The target was the cobalamin biosynthesis protein CbiX from Oceanospirillum, or possibly one domain of it. The site ran along a β-strand and took in the neighbouring loops and helices. The binder was a 122-residue nanobody, numbered here sequentially rather than by an antibody scheme. All structures and binding effects below are model predictions, not experimental findings.

Target sequence: MQQQKKVLVLLAHGSRDPRWQEPFHQLTQQITESQNNPVYLAFMELCSPSLEEVVAQVDSQQYQQLEIIPLFFSAGRHLRHDVPQQIEELARKYPQLSIHLQGPIGLHPKMTQTLTELIQDM

Starting nanobody: QVQLAESGGGLVQAGGSLRLSCAASGRTSSLNSMGWFRQAPGKERDFVAGINLKDGSIYYADSVKGRFTITRDNYKNTLYLQMDSLKPEDTAVYYCKGATVSIYGKPPDAVWGQGTLVTVSS

Predicted starting complex, target first:
């Protein structure tokens, strides 16, 4: 049986300022190089591409599973309300996609450990 | 867990009709949508048609619009694909897929049936 094709989407807040955006583009490139799944960057607001725009590019005819990884330290209003609503709407438009919204990456135990170690060296 | 079982495949002449069934069992309330994919020899699986189980919205691939109709029987937890005006290029193994949405939970397992062969002769 063929493995189900999966796409990773890194989800960041967004900014009109390209200098704010650039570290996320660099991170996305680095993560892409570390694995075989396609990796996309999407922004919640203020710049392109949006989550909806990214999902339109990865339409079901090639990919069947979508993993969304929020690049946030905690779950604010967007992650508690707006993004779940967007995902329900995307699931209606793309019934072929299985969609997984992960918790904010900043709450991952490895992130806490890394920050502790970095700050300890300061 | 959800299990999917397809039936109704067979040999049919071009211009003919066939009805596929997909019976869902197990934790079917976890499904957000169900749909049909097909795989011709030597090709990737292509989306055919799908339905959102929460609101009933239906989507068809352009290649089958007007010829294929998706319906469901909620009492039997069964999805149907009525295929009319069949063409030789519709020859494929047809798979039923269940799609899920997971918010802050575990990634869902892939939910596929075993497939049912449809052969359309000229």
């Amino acid at each position: 049986m063929q493995q189900q094709k999966k796409v990773l989407v890194l989800l960041a807040h967004g900014s009109r300022d390209p200098r704010w955006q650039e570290p996320f583009h660099q991170l996305t490139q680095q993560i892409t190089e570390s694995q075989n799944n396609p990796v996309y960057l999407a922004f919640m607001e203020l710049c392109s591409p949006s989550l909806e725009e990214v999902v339109a590019q990865v339409d079901s005819q090639q990919y069947q599973q979508l993993e969304i990884i929020p690049l946030f330290f905690s779950a604010g209003r967007h992650l508690r309300h707006d993004v779940p609503q967007q995902i329900e709407e995307l699931a209606r438009k793309y019934p072929q996609l299985s969609i997984h919204l992960q918790g904010p990456i900043g709450l991952h135990p490895k992130m806490t450990q890394t920050l502790t170690e970095l700050i300890q060296d300061m | 867990q959800v299990q999917l079982a397809e039936s109704g495949g067979g040999l049919v002449q071009a211009g003919g009709s066939l009805r596929l069934s997909c019976a869902a069992s197990g934790r079917t309330s976890s499904l957000n949508s169900m749909g049909w994919f097909r795989q011709a020899p030597g090709k990737e699986r292509d989306f055919v048609a799908g339905i959102n189980l929460k609101d009933g919205s239906i989507y068809y691939a352009d290649s089958v619009k007007g010829r294929f109709t998706i319906t469901r029987d909620n009492y039997k937890n069964t999805l149907y694909l009525q295929m009319d005006s069949l063409k030789p290029e519709d020859t494929a193994v047809y798979y039923c897929k269940g799609a899920t949405v997971s918010i802050y939970g575990k990634p869902p397992d892939a939910v596929w049936g075993q497939g049912t062969l449809v052969t359309v002769s000229s």

In the starting model, the binder's CDR3 paired backbone to backbone with target I99 and L101. CDR1 and CDR2 met target P95 and R92, while framework residues lay against target Q61, Q64 and Q96. Each design was compared with the parent sequence, meaning the best one up to that point.

With S33->G in place in the binder's CDR1, predicted binding rose. The serine had rested against target P95 and hydrogen-bonded to its backbone, whereas glycine only grazed it. Elsewhere, binder K97 gained a hydrogen bond to target S98, and binder A99 settled against target Q96. Removing the side chain may have let CDR3 sit closer. The change entered the parent sequence.

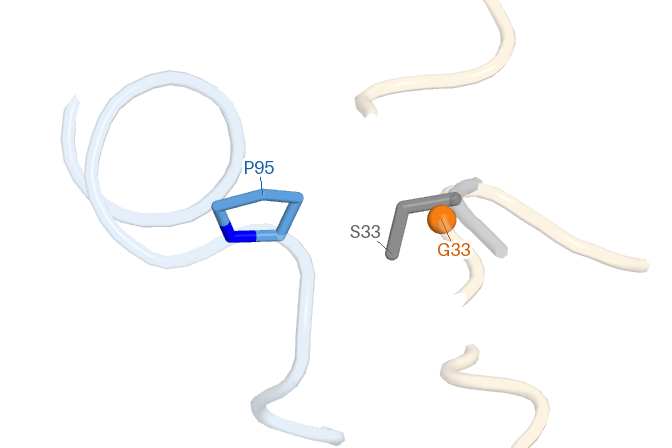
S33->G beside target P95, with the old side chain in gray, the new one in orange and the target in blue. These views use one predicted model apiece and draw its polar contacts as dashes; a bond that most other predictions lack is treated as absent in the text.

For predicted binding, A99->L in CDR3 was very harmful. The alanine had fitted against target Q96 and L97, but the leucine design could not be docked with confidence. The space probably suited a methyl group and little more, so alanine stayed.

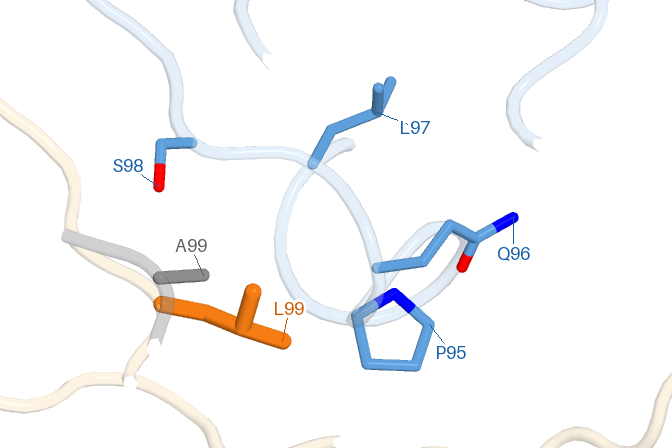
A99->L with target P95, Q96, L97 and S98.

The next design, A110->L in CDR3, was modelled to bind about as well as the parent sequence. Both side chains leaned on target Q4. There seemed to be room for extra bulk but no new partner for it, and the change was not kept.

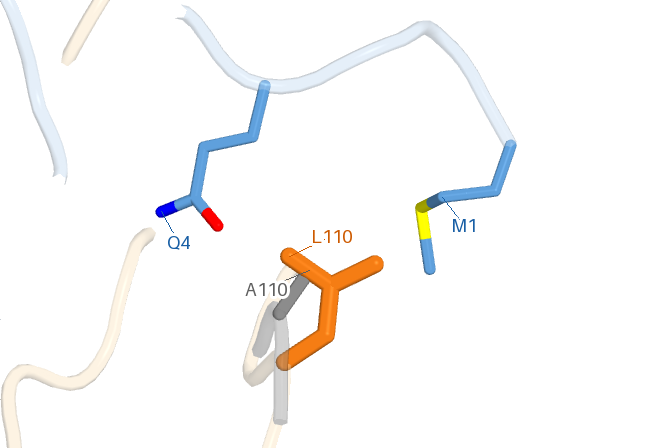
A110->L with target M1 and Q4.

The P107->D variant's predicted affinity decreased sharply. This CDR3 proline had lain against target H100, and with aspartate no reliable complex emerged. Proline restricts the backbone and offers a nonpolar ring, so a more flexible, charged residue may have cost both loop shape and packing. Proline was retained.

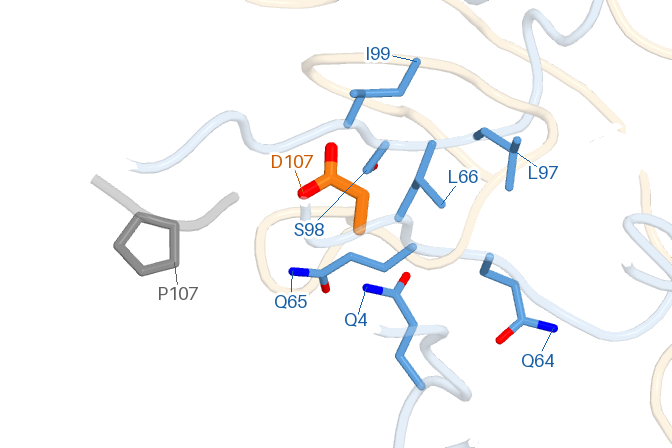
P107->D laid onto the parent's pose, with target residues including Q64, Q65, S98 and I99.

G105->A, also in CDR3, likely made a far poorer binder than the parent sequence. The glycine backbone had hydrogen-bonded to target H100, and adding one methyl group left the placement uncertain. Glycine can adopt backbone angles that strain other residues, which this loop may have required. The change was dropped.

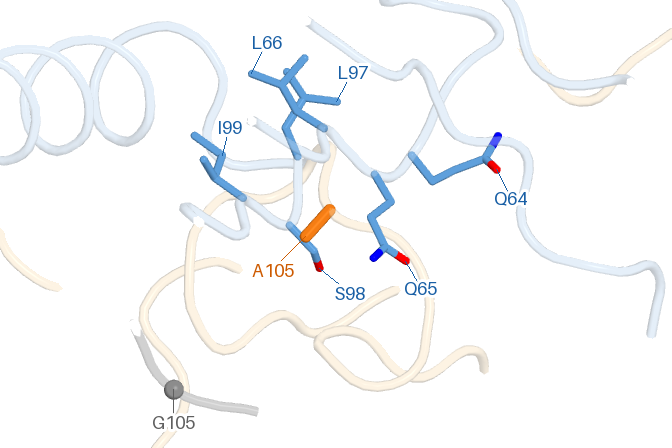
G105->A laid onto the parent's pose, with target residues including L97, S98 and I99.

With N52->E in CDR2, computed binding fell. The asparagine had hydrogen-bonded to the backbone of target A91 and lain along target R92. Glutamate touched R92 and P95 but lost that bond, and binder D55 stopped packing against R92. A charged glutamate cannot donate a hydrogen bond, and it formed no compensating salt bridge with the arginine. It was not adopted.

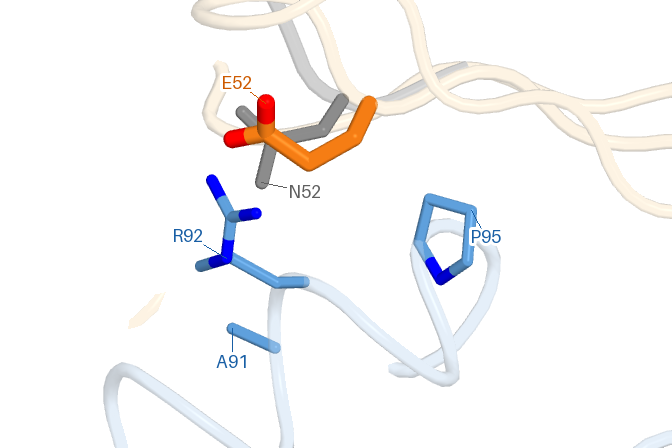
N52->E with target A91, R92 and P95.

At the same position, N52->T was predicted to be very harmful to binding. Threonine kept the packing on target R92, but its hydrogen bond went to the backbone of R92 instead of A91. Both replacements had thus lost A91, suggesting that this contact mattered, though the contacts did not explain why threonine fared so much worse. Asparagine stayed.

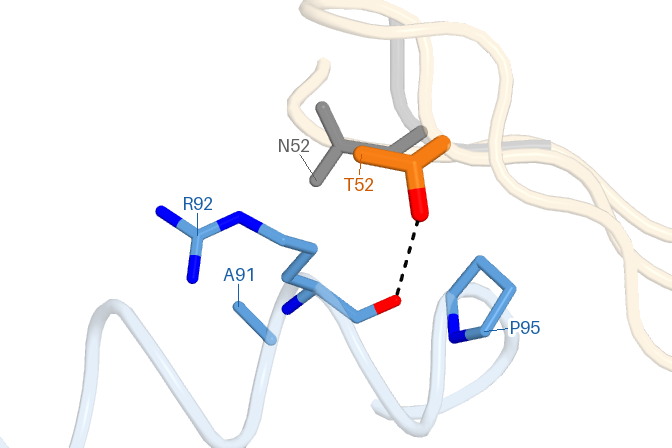
N52->T with target A91, R92 and P95.

The K106->Q design, changed in CDR3, bound about the same in the model. Lysine and glutamine each only brushed target H100, so the positive charge apparently contributed little. The parent sequence stood.

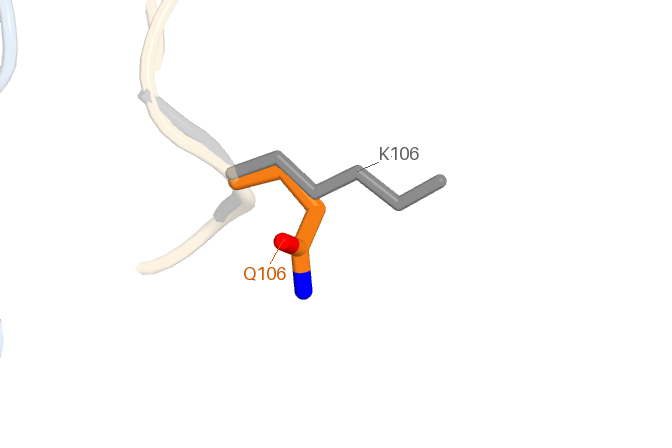
K106->Q, with no target residue near enough to be drawn.

The Y104->R and P107->F variant's predicted affinity decreased greatly. In CDR3, the tyrosine had spread over target L79, L101, Q102 and G103, hydrogen-bonding to the L79 backbone and pairing its own backbone with L101. The proline had rested on target H100. The double variant had no dependable binding geometry. Losing the aromatic surface, the proline's constraint or both could have been responsible, and neither change was kept.

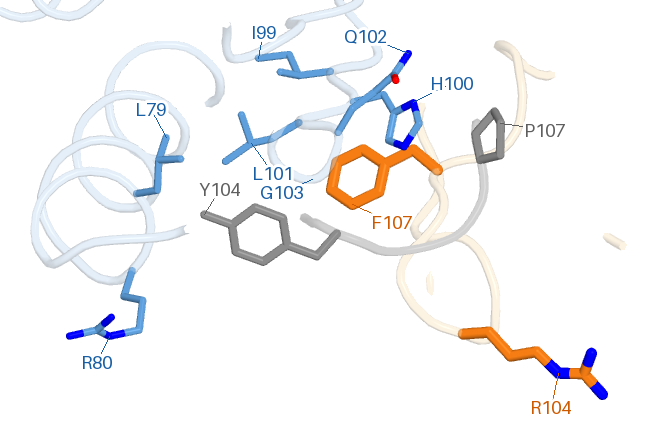
Y104->R and P107->F laid onto the parent's pose, with target residues including L79, H100, L101, Q102 and G103.

K97->L, at the base of CDR3, likely gave a much weaker binder. The lysine had packed against target Q64 and hydrogen-bonded to target S98 and the backbones of Q64 and Q96. With leucine, the model found no convincing arrangement. A hydrocarbon side chain cannot supply those bonds, which plausibly explained the loss. Lysine remained.

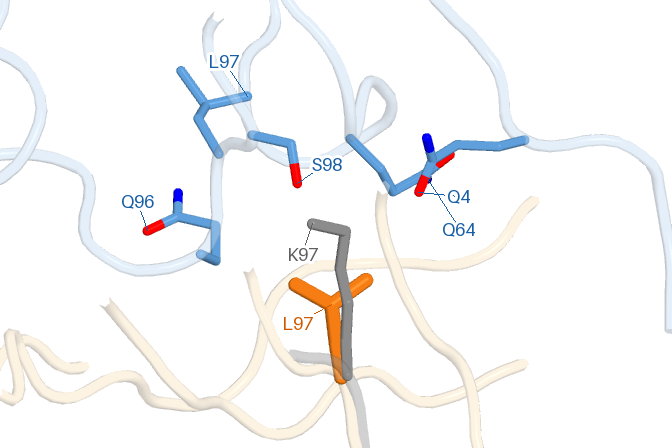
K97->L laid onto the parent's pose, with target Q4, Q64, Q96, L97 and S98.

With A99->Y in place in CDR3, predicted binding fell steeply. Alanine's fit against target Q96 and L97 gave way to a complex too uncertain to interpret. An aliphatic and an aromatic replacement had now fared alike, pointing to size as the limit. The change was discarded.

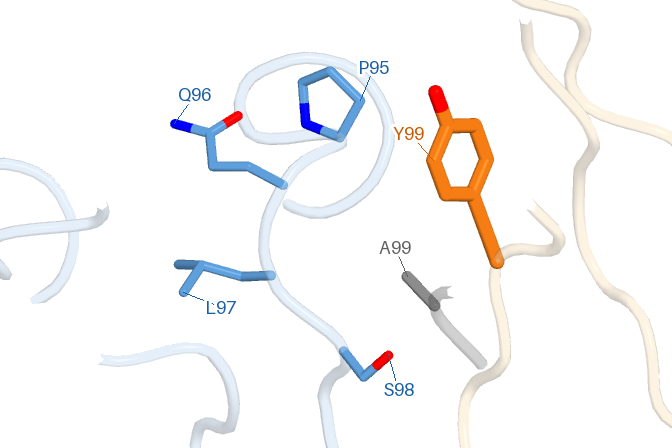
A99->Y with target P95, Q96, L97 and S98.

For modelled binding, S102->T in CDR3 was beneficial. Threonine preserved serine's backbone pairing with target I99 and L101 and added packing against target H100. Binder I103 gained contact with target I87, while binder P108 came away from target S98 and H100. Branched at its β-carbon, threonine favors an extended backbone and may have steadied the pairing. This design became the parent sequence.

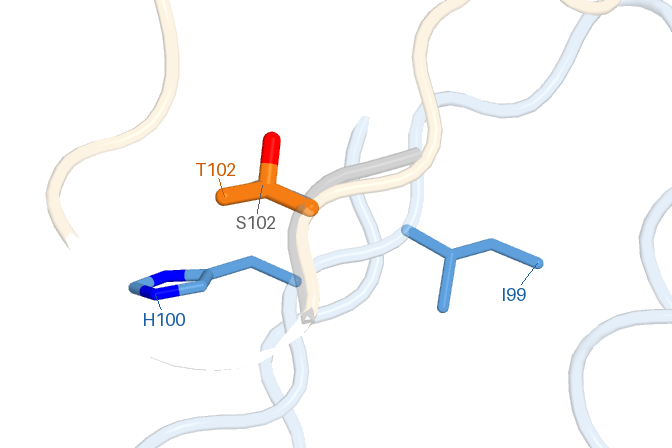
S102->T with target I99 and H100.

Back in CDR1, the G33->R design was predicted to bind far worse. Glycine had scarcely met target P95, and arginine left the binder without a trustworthy position. Since glycine had also outperformed serine, the likely lesson was that this spot had little room. Glycine was kept.

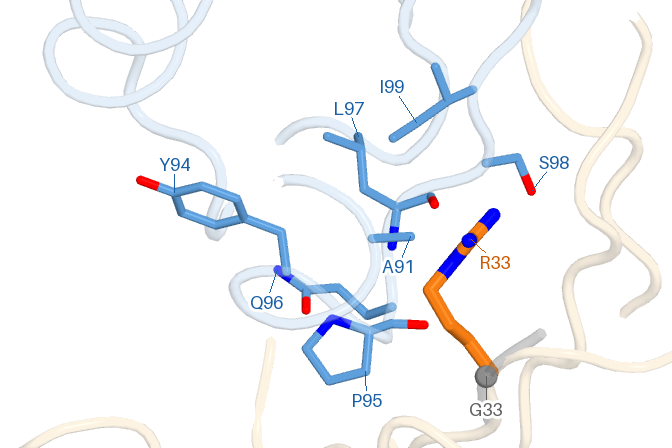
G33->R laid onto the parent's pose, with target residues including Y94, P95, Q96 and L97.

The I51->V and K97->R variant's computed affinity decreased. At CDR2 position 51, both residues made only glancing contact with target P95. In CDR3, arginine kept all of lysine's partners, target Q64, Q96 and S98, and added a hydrogen bond to target Q4. The contacts therefore did not explain the decline, and neither change could be singled out. Both were set aside.

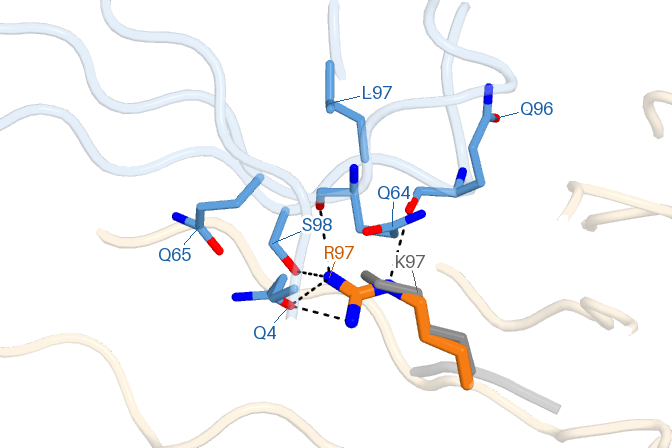
K97->R with target residues including Q4, Q64, Q96 and S98.

N52->H in CDR2, together with I103->Y in CDR3, likely made a better binder than the parent sequence. Histidine replaced asparagine's hydrogen bond to target A91 with packing on A91 and still lay along target R92. Tyrosine kept isoleucine's contact with target L101 and traded target I87 for P84. Binder D55 gained a salt bridge with R92, and binder Y59 gained packing on target Y94 and Q96. Meanwhile, binder T102 lost its packing on target H100, and binder Y104 lost its hydrogen bond to target L79. Flat rings may have suited these helical surfaces, but the credit belonged to the pair, and both were carried forward.

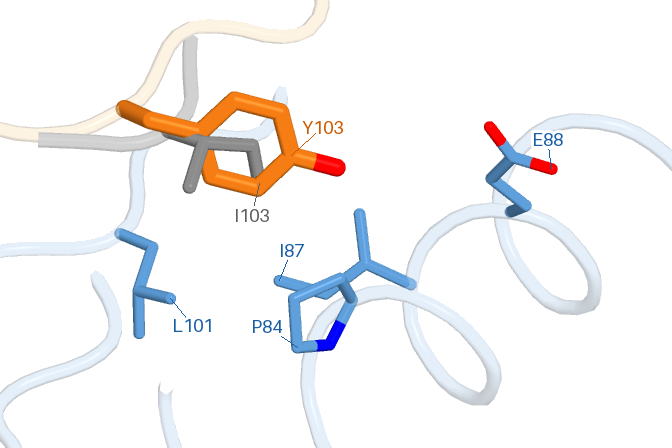
I103->Y with target P84, I87, E88 and L101.

That design was the best overall. It carried S33->G, N52->H, S102->T and I103->Y, had a confidently modelled interface, and was predicted to bind far better than the starting nanobody.

Final nanobody: QVQLAESGGGLVQAGGSLRLSCAASGRTSSLNGMGWFRQAPGKERDFVAGIHLKDGSIYYADSVKGRFTITRDNYKNTLYLQMDSLKPEDTAVYYCKGATVTYYGKPPDAVWGQGTLVTVSS

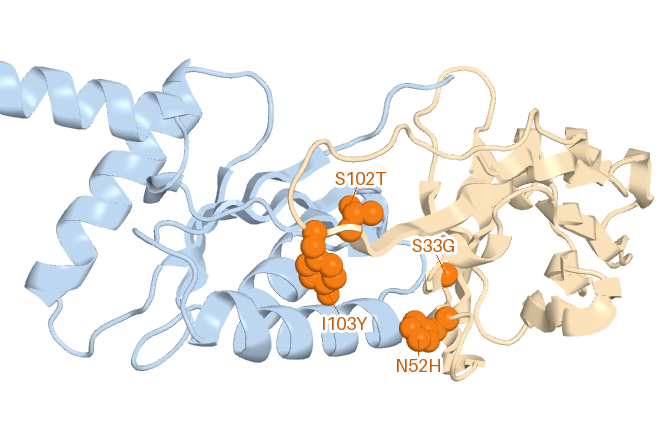
The final complex, with the target in pale blue, the binder in pale orange and the side chains that differ from the start as orange spheres.

Taken together, the predictions favored a CDR3 that paired with the target strand at I99 and L101, using binder T100, T102 and Y104. Threonine was preferred to serine at binder position 102, with G105 and P107 preserved beside target H100. Near target P95 and Q96, the predictions favored very small residues, glycine at binder position 33 and alanine at 99, and a lysine at 97 to bond with target Q64, Q96 and S98. The best design also placed binder H52 against target A91 and R92, and binder Y103 against target P84 and L101, although these two were tested only together.

Around this core, binder D55 and E44 formed salt bridges with target R92 and K5, and binder F37, F47, Y59 and W112 covered the patch around target Q61, Q64 and Q96. None of those binder residues was varied. Binder positions 106 and 110 tolerated the replacements tried. The predictions argued against bulk at binder positions 33 and 99, leucine at 97, glutamate or threonine at 52, and disturbing the glycine and proline at 105 and 107.